The chemical problem at this site was to cover aromatic and aliphatic side chains while accommodating the charged and polar groups beside them. The surface, mostly helical with loops and strands at its margins, belongs to an IS110 family transposase from an unclassified Mesorhizobium, and the binder was a nanobody.

Target sequence, possibly a single domain: MAFLHQQPQLCLGLDIAKDTITASDGTTTRVIDNRRRAIRAFLKSYKHIDLVVCEPTGGHEGLLLEECLCADIACHRADTLKVKSFIRSYGTHGKSDAIDAAMLWTYGRERWDKLALWQAPDPDETRLRALVRRRQELIAMKVAEKNRARAPGGGSRLPSRL

Starting nanobody: EVQLQASGGGLVQAGGSLRLSCAASRSSSDIIYTGWYRQAPGKQRELVASILIDGNTYYPDSVKGRFAISRDNAENTVYLQMNSLKPEDTAVYYCNTILSDGKFFWGQGTQVTVSS

Predicted starting complex, target first:
């Protein structure tokens, strides 16, 4: 696993939702669209970023992780339980995207040397995972077709043994 | 809105001690984080201590064991006790806060100079 070897000069805390990202740089809070062009422009608005800390939210961090990889920006994908253990008091006071982004910023500022940097998945593992998911999708479609064929008024067709 | 007043800097001999204060004006929102940062000439600002509302503290290795952060809720003030000071601790020291609404505030700096 890779780690930073010196304290980051600029750390960003990013709270990720489906359609938006709320970002804290320790001075201001910004809200951007969770879209490739918006993320790219946002990252380029800084001269240099030493660390991005984000929290997974239903897989919506994918575009951010890809753009950080392309820009050679170190990124940590935070575990929700570890963040909460780190900042126990924040949970009762910080129920906004702004405070969540600020919390991730403090986590990066204080734990930077213990935060494993995200790495792109192994291509072979990624391909295998996609094939398994596709198989499950095809099975679900097959079940749906079978159910449609048995529905009233619907797909009553000749049995295969006519 | 919070105004932060950092004070207690000065000139000190190597091996000496200083105590910095970060006094916050009263606010309707709670202070959930206070951090001390420093910036030496030609260098970027770096974190040297922080304290959370629950009392948890942090120090980087460069100052651990020499610096201590504490909070006085009655005075709405956070202190940084700096012991065994070295010339490389020479910098302008700043404090910041994060409020329970997620807003950040930064104080004016106080100069610390450690002579060899």
């Amino acid at each position: 696993m890779a780690f930073l070897h010196q304290q980051p000069q600029l750390c960003l805390g990013l709270d990720i939702a489906k359609d938006t990202i709320t970002a804290s740089d320790g001075t201001t809070t910004r809200v951007i669209d969770n879209r490739r062009r918006a993320i790219r422009a946002f990252l380029k608005s800084y001269k240099h970023i030493d660390l991005v800390v984000c929290e997974p939210t239903g897989g919506h961090e994918g575009l951010l992780l890809e753009e950080c990889l392309c820009a050679d920006i170190a990124c940590h994908r935070a575990d929700t339980l570890k963040v909460k253990s780190f900042i126990r008091s924040y949970g009762t006071h910080g129920k906004s995207d702004a405070i969540d982004a600020a919390m991730l910023w403090t986590y990066g500022r204080e734990r930077w040397d213990k935060l494993a940097l995200w790495q792109a998945p192994d291509p072979d593992e990624t391909r295998l995972r996609a094939l398994v998911r596709r198989r499950q999708e095809l099975i679900a479609m097959k079940v749906a077709e079978k159910n449609r064929a048995r529905a009233p008024g619907g797909g009553s067709r000749l049995p295969s043994r006519l | 809105e919070v105004q932060l007043q950092a004070s207690g800097g000065g000139l000190v001999q190597a091996g000496g001690s200083l105590r910095l204060s970060c006094a916050a004006s009263r606010s309707s929102s709670d202070i959930i984080y206070t951090g001390w940062y420093r910036q030496a000439p030609g260098k970027q600002r770096e974190l040297v201590a922080s304290i959370l509302i629950d009392g948890n503290t942090y120090y980087p290795d460069s100052v651990k064991g020499r610096f201590a952060i504490s909070r006085d809720n009655a005075e709405n003030t956070v202190y940084l006790q700096m012991n065994s000071l070295k010339p490389e601790d020479t910098a302008v020291y700043y404090c910041n806060t994060i409020l329970s609404d997620g807003k950040f505030f930064w104080g004016q700096g106080t100069q610390v100079t450690v002579s060899s």

Binding was never measured; every structure and effect here came from a prediction model. Numbering is sequential along each chain, with no antibody scheme applied. Substitutions were always in the binder, and each mutant was compared with the parent, meaning the best design up to that point.

## Mutant 1: Y58M

Y58, in CDR2, lay against the target's helical E110. Methionine there was predicted to destabilize the complex severely. No reliable pose emerged, suggesting that a flexible hydrophobic chain could not stand in for the flat ring.

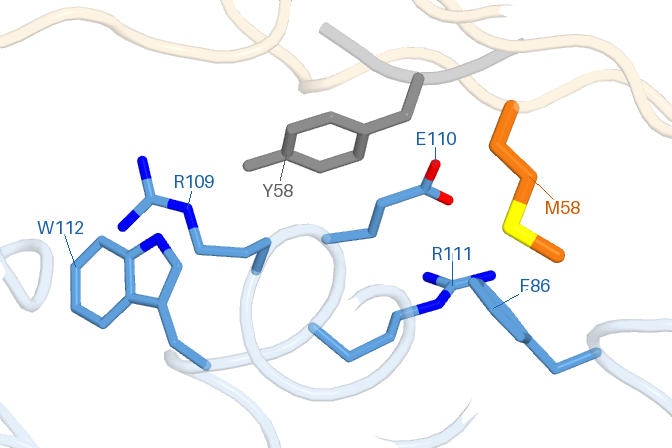
Y58M near the target's F86, R109 and E110, with the old side chain gray, the new one orange and target residues blue. Throughout, dashed lines are the polar contacts of just the one model drawn; the text goes by what most predictions agree on, which may be fewer bonds.

## Mutant 2: Y58D

The same tyrosine on target E110 became aspartate. The predicted call was far worse. The model could not place this binder confidently either, plausibly because the ring was gone and a negative charge now faced a glutamate.

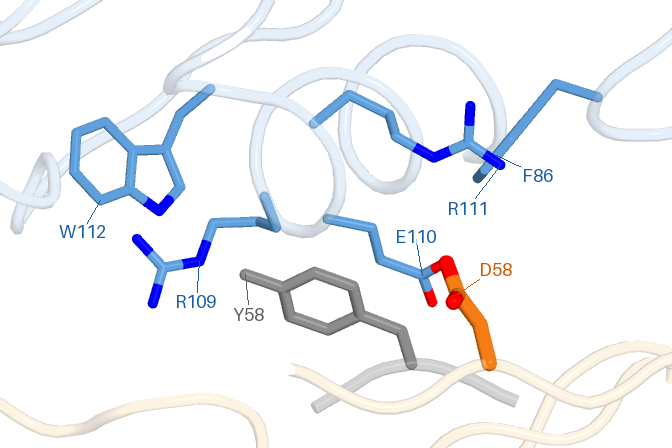
Y58D with the target's F86, R109, E110 and R111.

## Mutant 3: I32P

I32, in CDR1, rested on the target's Y90 and I99. For I32P, predicted binding was much lower. The pose became uncertain, perhaps because proline restricts the backbone and distorted the loop.

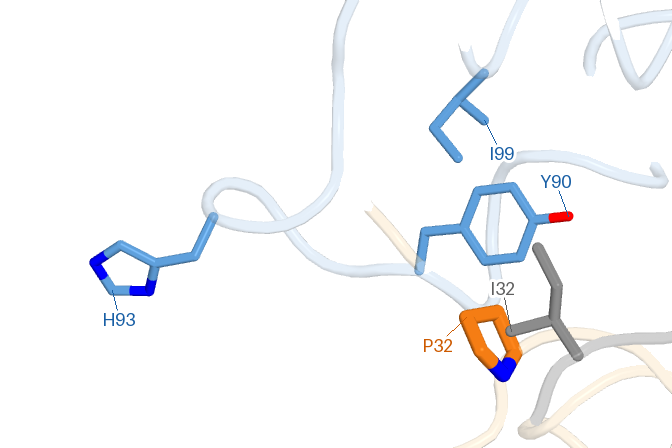
I32P beside the target's Y90, H93 and I99.

## Mutant 4: D54E/G102L

D54 in CDR2 contacted target S89, while G102 in CDR3 grazed the target's T29, A98 and I99. Together the substitutions greatly destabilized the modelled complex. No dependable pose remained; leucine may have crowded a space suited to glycine, but the two effects could not be separated.

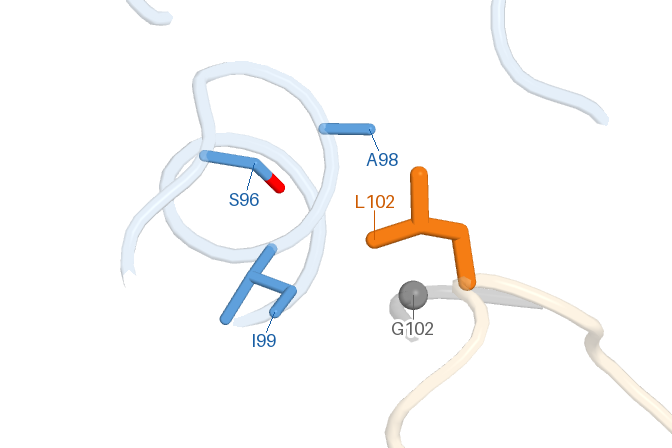
G102L near the target's S96, A98 and I99.

## Mutant 5: D54S

D54, on target S89, was now changed alone. The computed verdict was far worse. Serine gained a hydrogen bond to the S89 backbone, while the binder's I32 lost target I99. The aspartate may have helped position the loop, though these contacts hardly explained so large a drop.

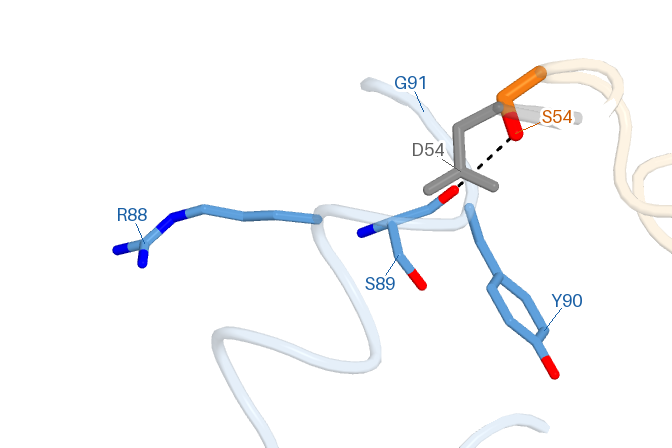
D54S with the target's R88, S89 and Y90.

## Mutant 6: I32V

I32, against the target's Y90 and I99, was shortened by one carbon. Predicted binding was higher, and I32V became the parent. Valine kept Y90 and gave up I99. A smaller branched side chain may have seated more easily, but no new contact accounted for the gain.

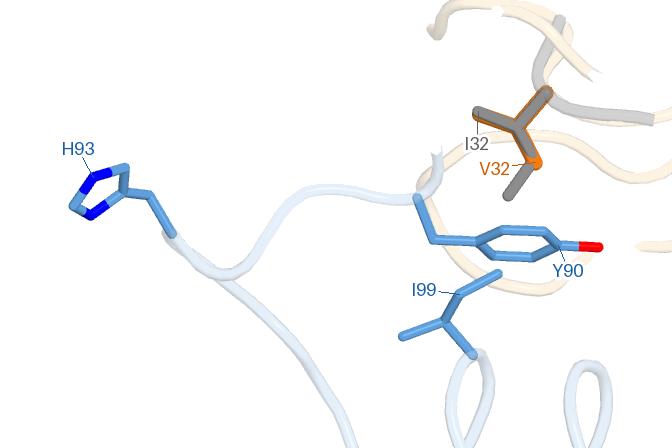
I32V beside the target's Y90, H93 and I99.

## Mutant 7: I53L

I53, in CDR2, only brushed target S89. Leucine left the predicted complex essentially unchanged and was not retained. It brushed target Y90 instead, so one marginal contact had apparently replaced another.

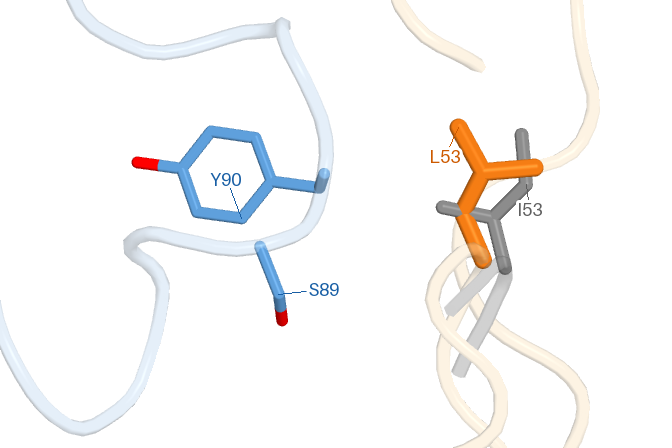
I53L near the target's S89 and Y90.

## Mutant 8: Y58S

In this parent, Y58 both lay against target E110 and hydrogen-bonded to its backbone. The prediction for serine was far worse. It scarcely reached E110, suggesting that a hydroxyl was little use without the ring that carried it to the target.

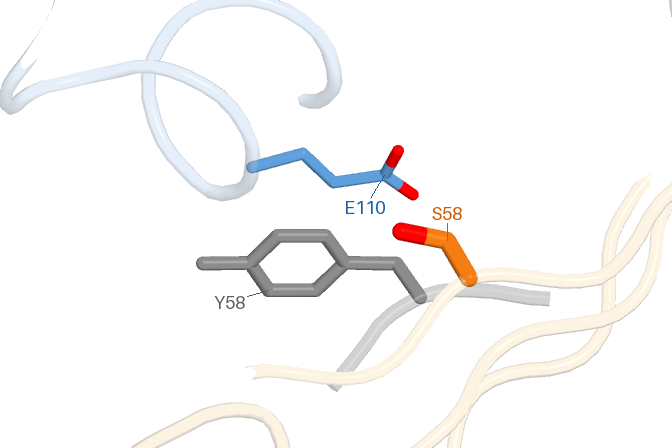
Y58S and the target's E110.

## Mutant 9: Y58T

Threonine next replaced the tyrosine, with its packing and hydrogen bond at target E110. Modelled binding was sharply lower. Only a glancing contact with E110 survived, so an extra methyl group evidently could not supply the missing reach.

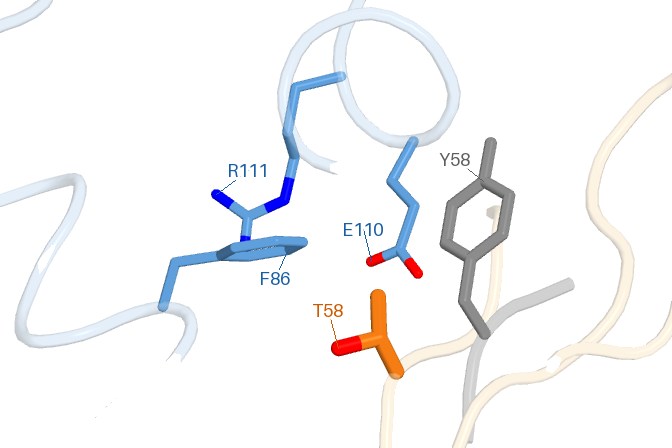
Y58T with the target's F86, E110 and R111.

## Mutant 10: Y33D/I53Q

Y33 in CDR1 sat on target T106, and I53 skimmed target S89. The pair was predicted to destabilize the complex heavily. There was no trustworthy pose. Exchanging an interface ring for a charge seemed the likelier cause, although neither substitution was tested alone.

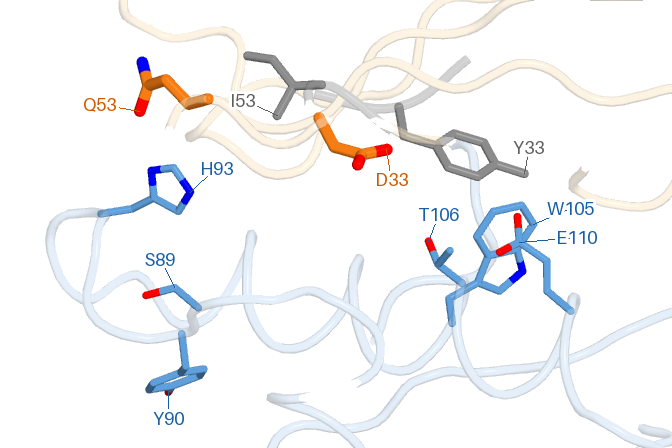
Y33D/I53Q with the target's S89, Y90, T106 and E110.

## Mutant 11: F104A

F104, in CDR3, spanned the target's loop residues G26 and T27 and helical residues A102 and W105. Alanine was computed to be far worse. It made only faint contact with G26 and T27, and the binder's L52 lost target Y90. A lone methyl probably left too much of this patch uncovered.

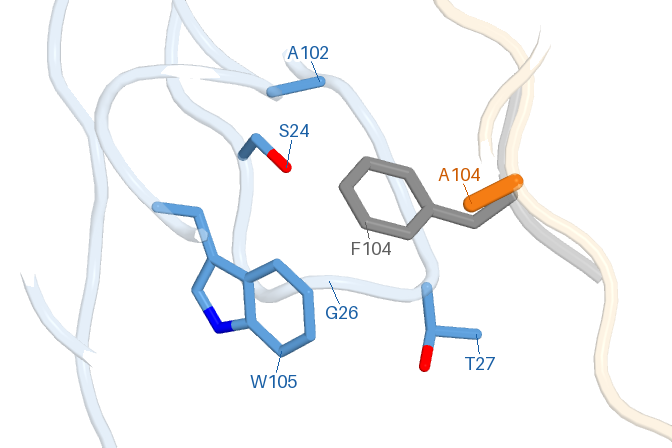
F104A with the target's G26, T27, A102 and W105.

## Mutant 12: V32K/L52E

V32 contacted target Y90, and L52 in CDR2 lay on the target's S89 and Y90. For V32K/L52E, expected binding was far lower. No convincing pose was found. Two hydrophobic neighbours of Y90 had become charged, and the glutamate may have repelled target E110, but either substitution could have been responsible.

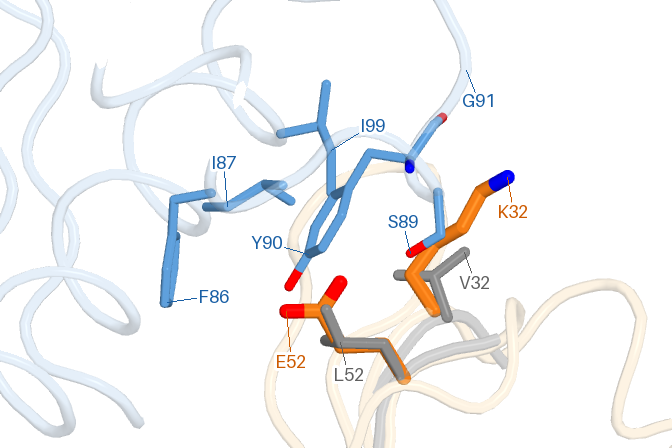
V32K/L52E laid onto the parent's pose, with the target's F86, S89, Y90 and I99.

## Mutant 13: Y58F/D101N

Y58 packed and hydrogen-bonded at target E110, while D101 in CDR3 lightly touched the target's S96 and A98. The combination stabilized the predicted complex, and both substitutions joined I32V in the parent.

F58 kept the packing without the hydrogen bond, and N101 added a faint contact with target I99. In the binder's framework, Y37 now met target W105, and R45 formed a backbone hydrogen bond with target R109. The tyrosine hydroxyl thus appeared dispensable, though neither substitution could be credited alone.

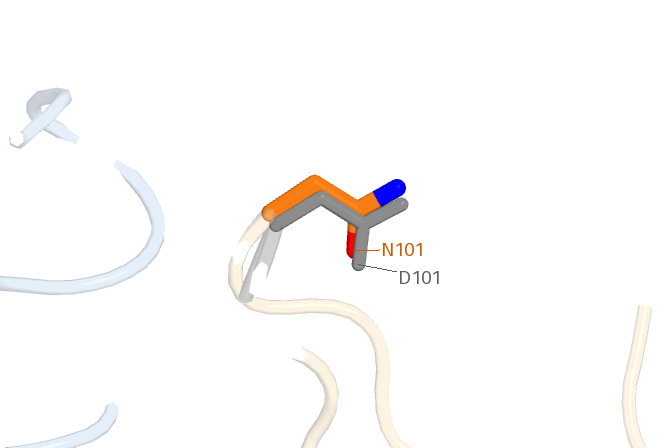
D101N, with no target residue close enough to be drawn.

## Mutant 14: F58L

The newly installed F58 rested on target E110. The predicted call for leucine was far worse. It still contacted E110, but the binder's F104 lost target T27. As with methionine, hydrophobicity seemed insufficient; a flat ring may have helped orient the whole binder.

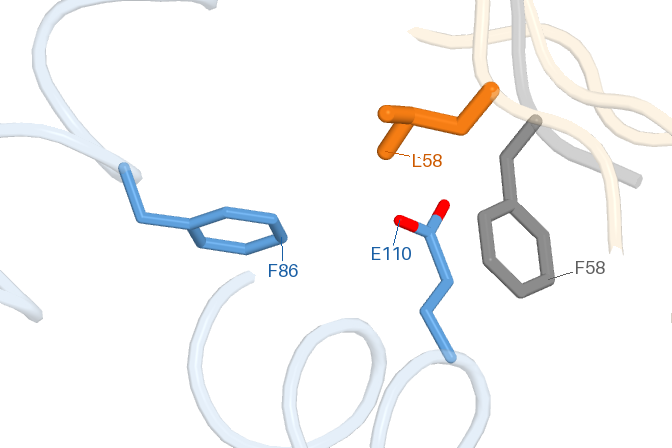
F58L beside the target's F86 and E110.

## Mutant 15: N56Q

N56, in CDR2, had no persistent contact with the target. For N56Q, predicted binding held steady, and the parent was kept. The longer amide just reached target S89, presumably too lightly to matter.

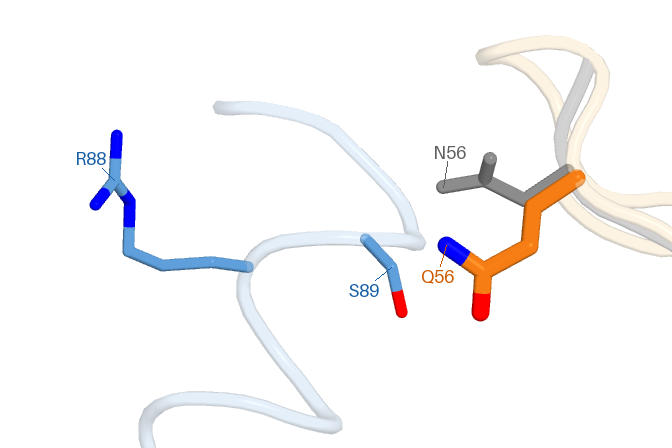
N56Q near the target's R88 and S89.

## Mutant 16: L52R

L52 lay against the target's S89 and Y90. Arginine stabilized the modelled complex and was carried into the parent. R52 packed against the target's F86 and Y90, hydrogen-bonded to S89 and formed a salt bridge with E110, while the binder's L47 gained target R109. Arginine probably suited this mixed environment because its long stem could lie along the rings while its charged tip reached polar partners.

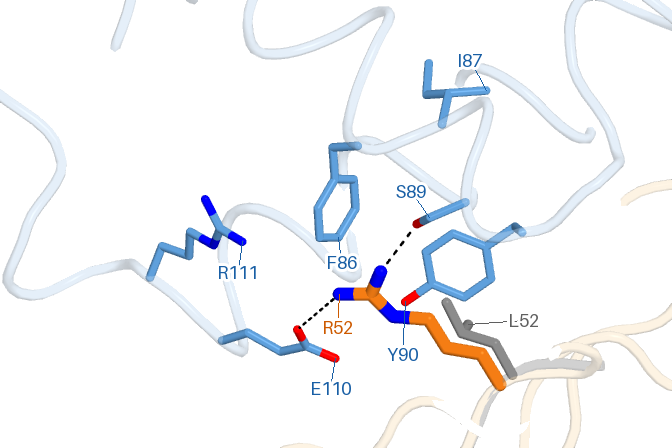
L52R among the target's F86, S89, Y90 and E110.

## Mutant 17: F104V

F104 still covered the target's G26, T27, A102 and W105. The computed verdict on valine was no real difference, so phenylalanine stayed. V104 retained only G26, and the contacts did not explain why that cost so little. Valine may have supplied just enough bulk where alanine had not, or this parent may have been more forgiving.

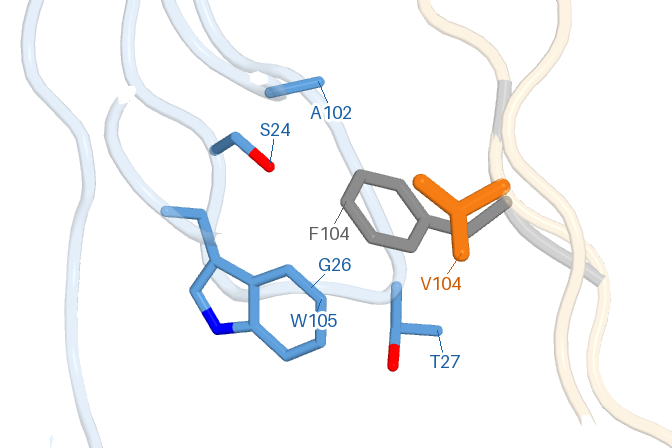
F104V with the target's G26, T27, A102 and W105.

## Mutant 18: F58H

F58, against target E110, was exchanged for histidine. Predicted binding stayed about level, and the parent stood. H58 kept the packing and restored a hydrogen bond to the E110 backbone. This fitted the idea that a flat aromatic ring mattered more than the hydrogen bond.

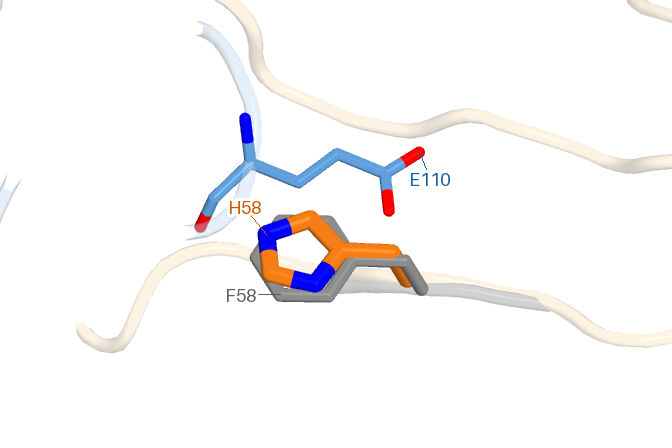
F58H and the target's E110.

## The final design and what the site favored

The best design was I32V/L52R/Y58F/D101N. It was predicted to be far better than the starting nanobody, with a confidently modelled interface.

Final sequence: EVQLQASGGGLVQAGGSLRLSCAASRSSSDIVYTGWYRQAPGKQRELVASIRIDGNTFYPDSVKGRFAISRDNAENTVYLQMNSLKPEDTAVYYCNTILSNGKFFWGQGTQVTVSS

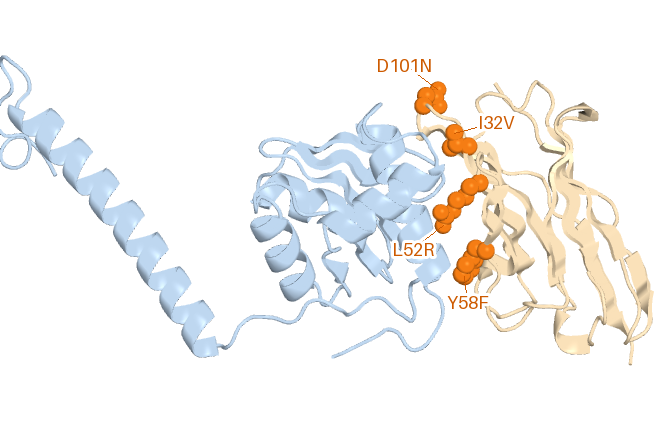
The whole final complex, with the target pale blue, the binder pale orange and side chains that differ from the start as orange spheres.

The predictions favored a binder built around the target's E110 and neighbouring F86, S89 and Y90. Binder position 58 needed an aromatic ring, whether tyrosine, phenylalanine or histidine, and position 52 did best with arginine, which joined all of these target residues. Nearby, the binder's S50 hydrogen-bonded to E110, Y33 covered Y90 and T106, and D54 was preferred over serine against S89. Valine was the best residue tried at binder position 32, although it was not among the main final contacts.

A second, largely hydrophobic patch centred on the target's A102 and W105. The binder's I98 and F104 covered it, with framework Y37 and W106 also on W105 and W106 hydrogen-bonding to the target's G26 backbone. Binder position 104 appeared to need more bulk than alanine, though not necessarily a ring. Framework Q44, R45 and L47 extended the interface to the target's Q9, R109 and E110, while binder positions 53 and 56 tolerated conservative changes.

The predictions argued against non-aromatic residues at binder position 58, proline at 32, serine at 54 and alanine at 104. They also disfavored D54E/G102L, Y33D/I53Q and V32K/L52E, but only as pairs. An added hydrogen bond was never sufficient in itself, and the modelled site did best when polar contacts came with well-fitted packing.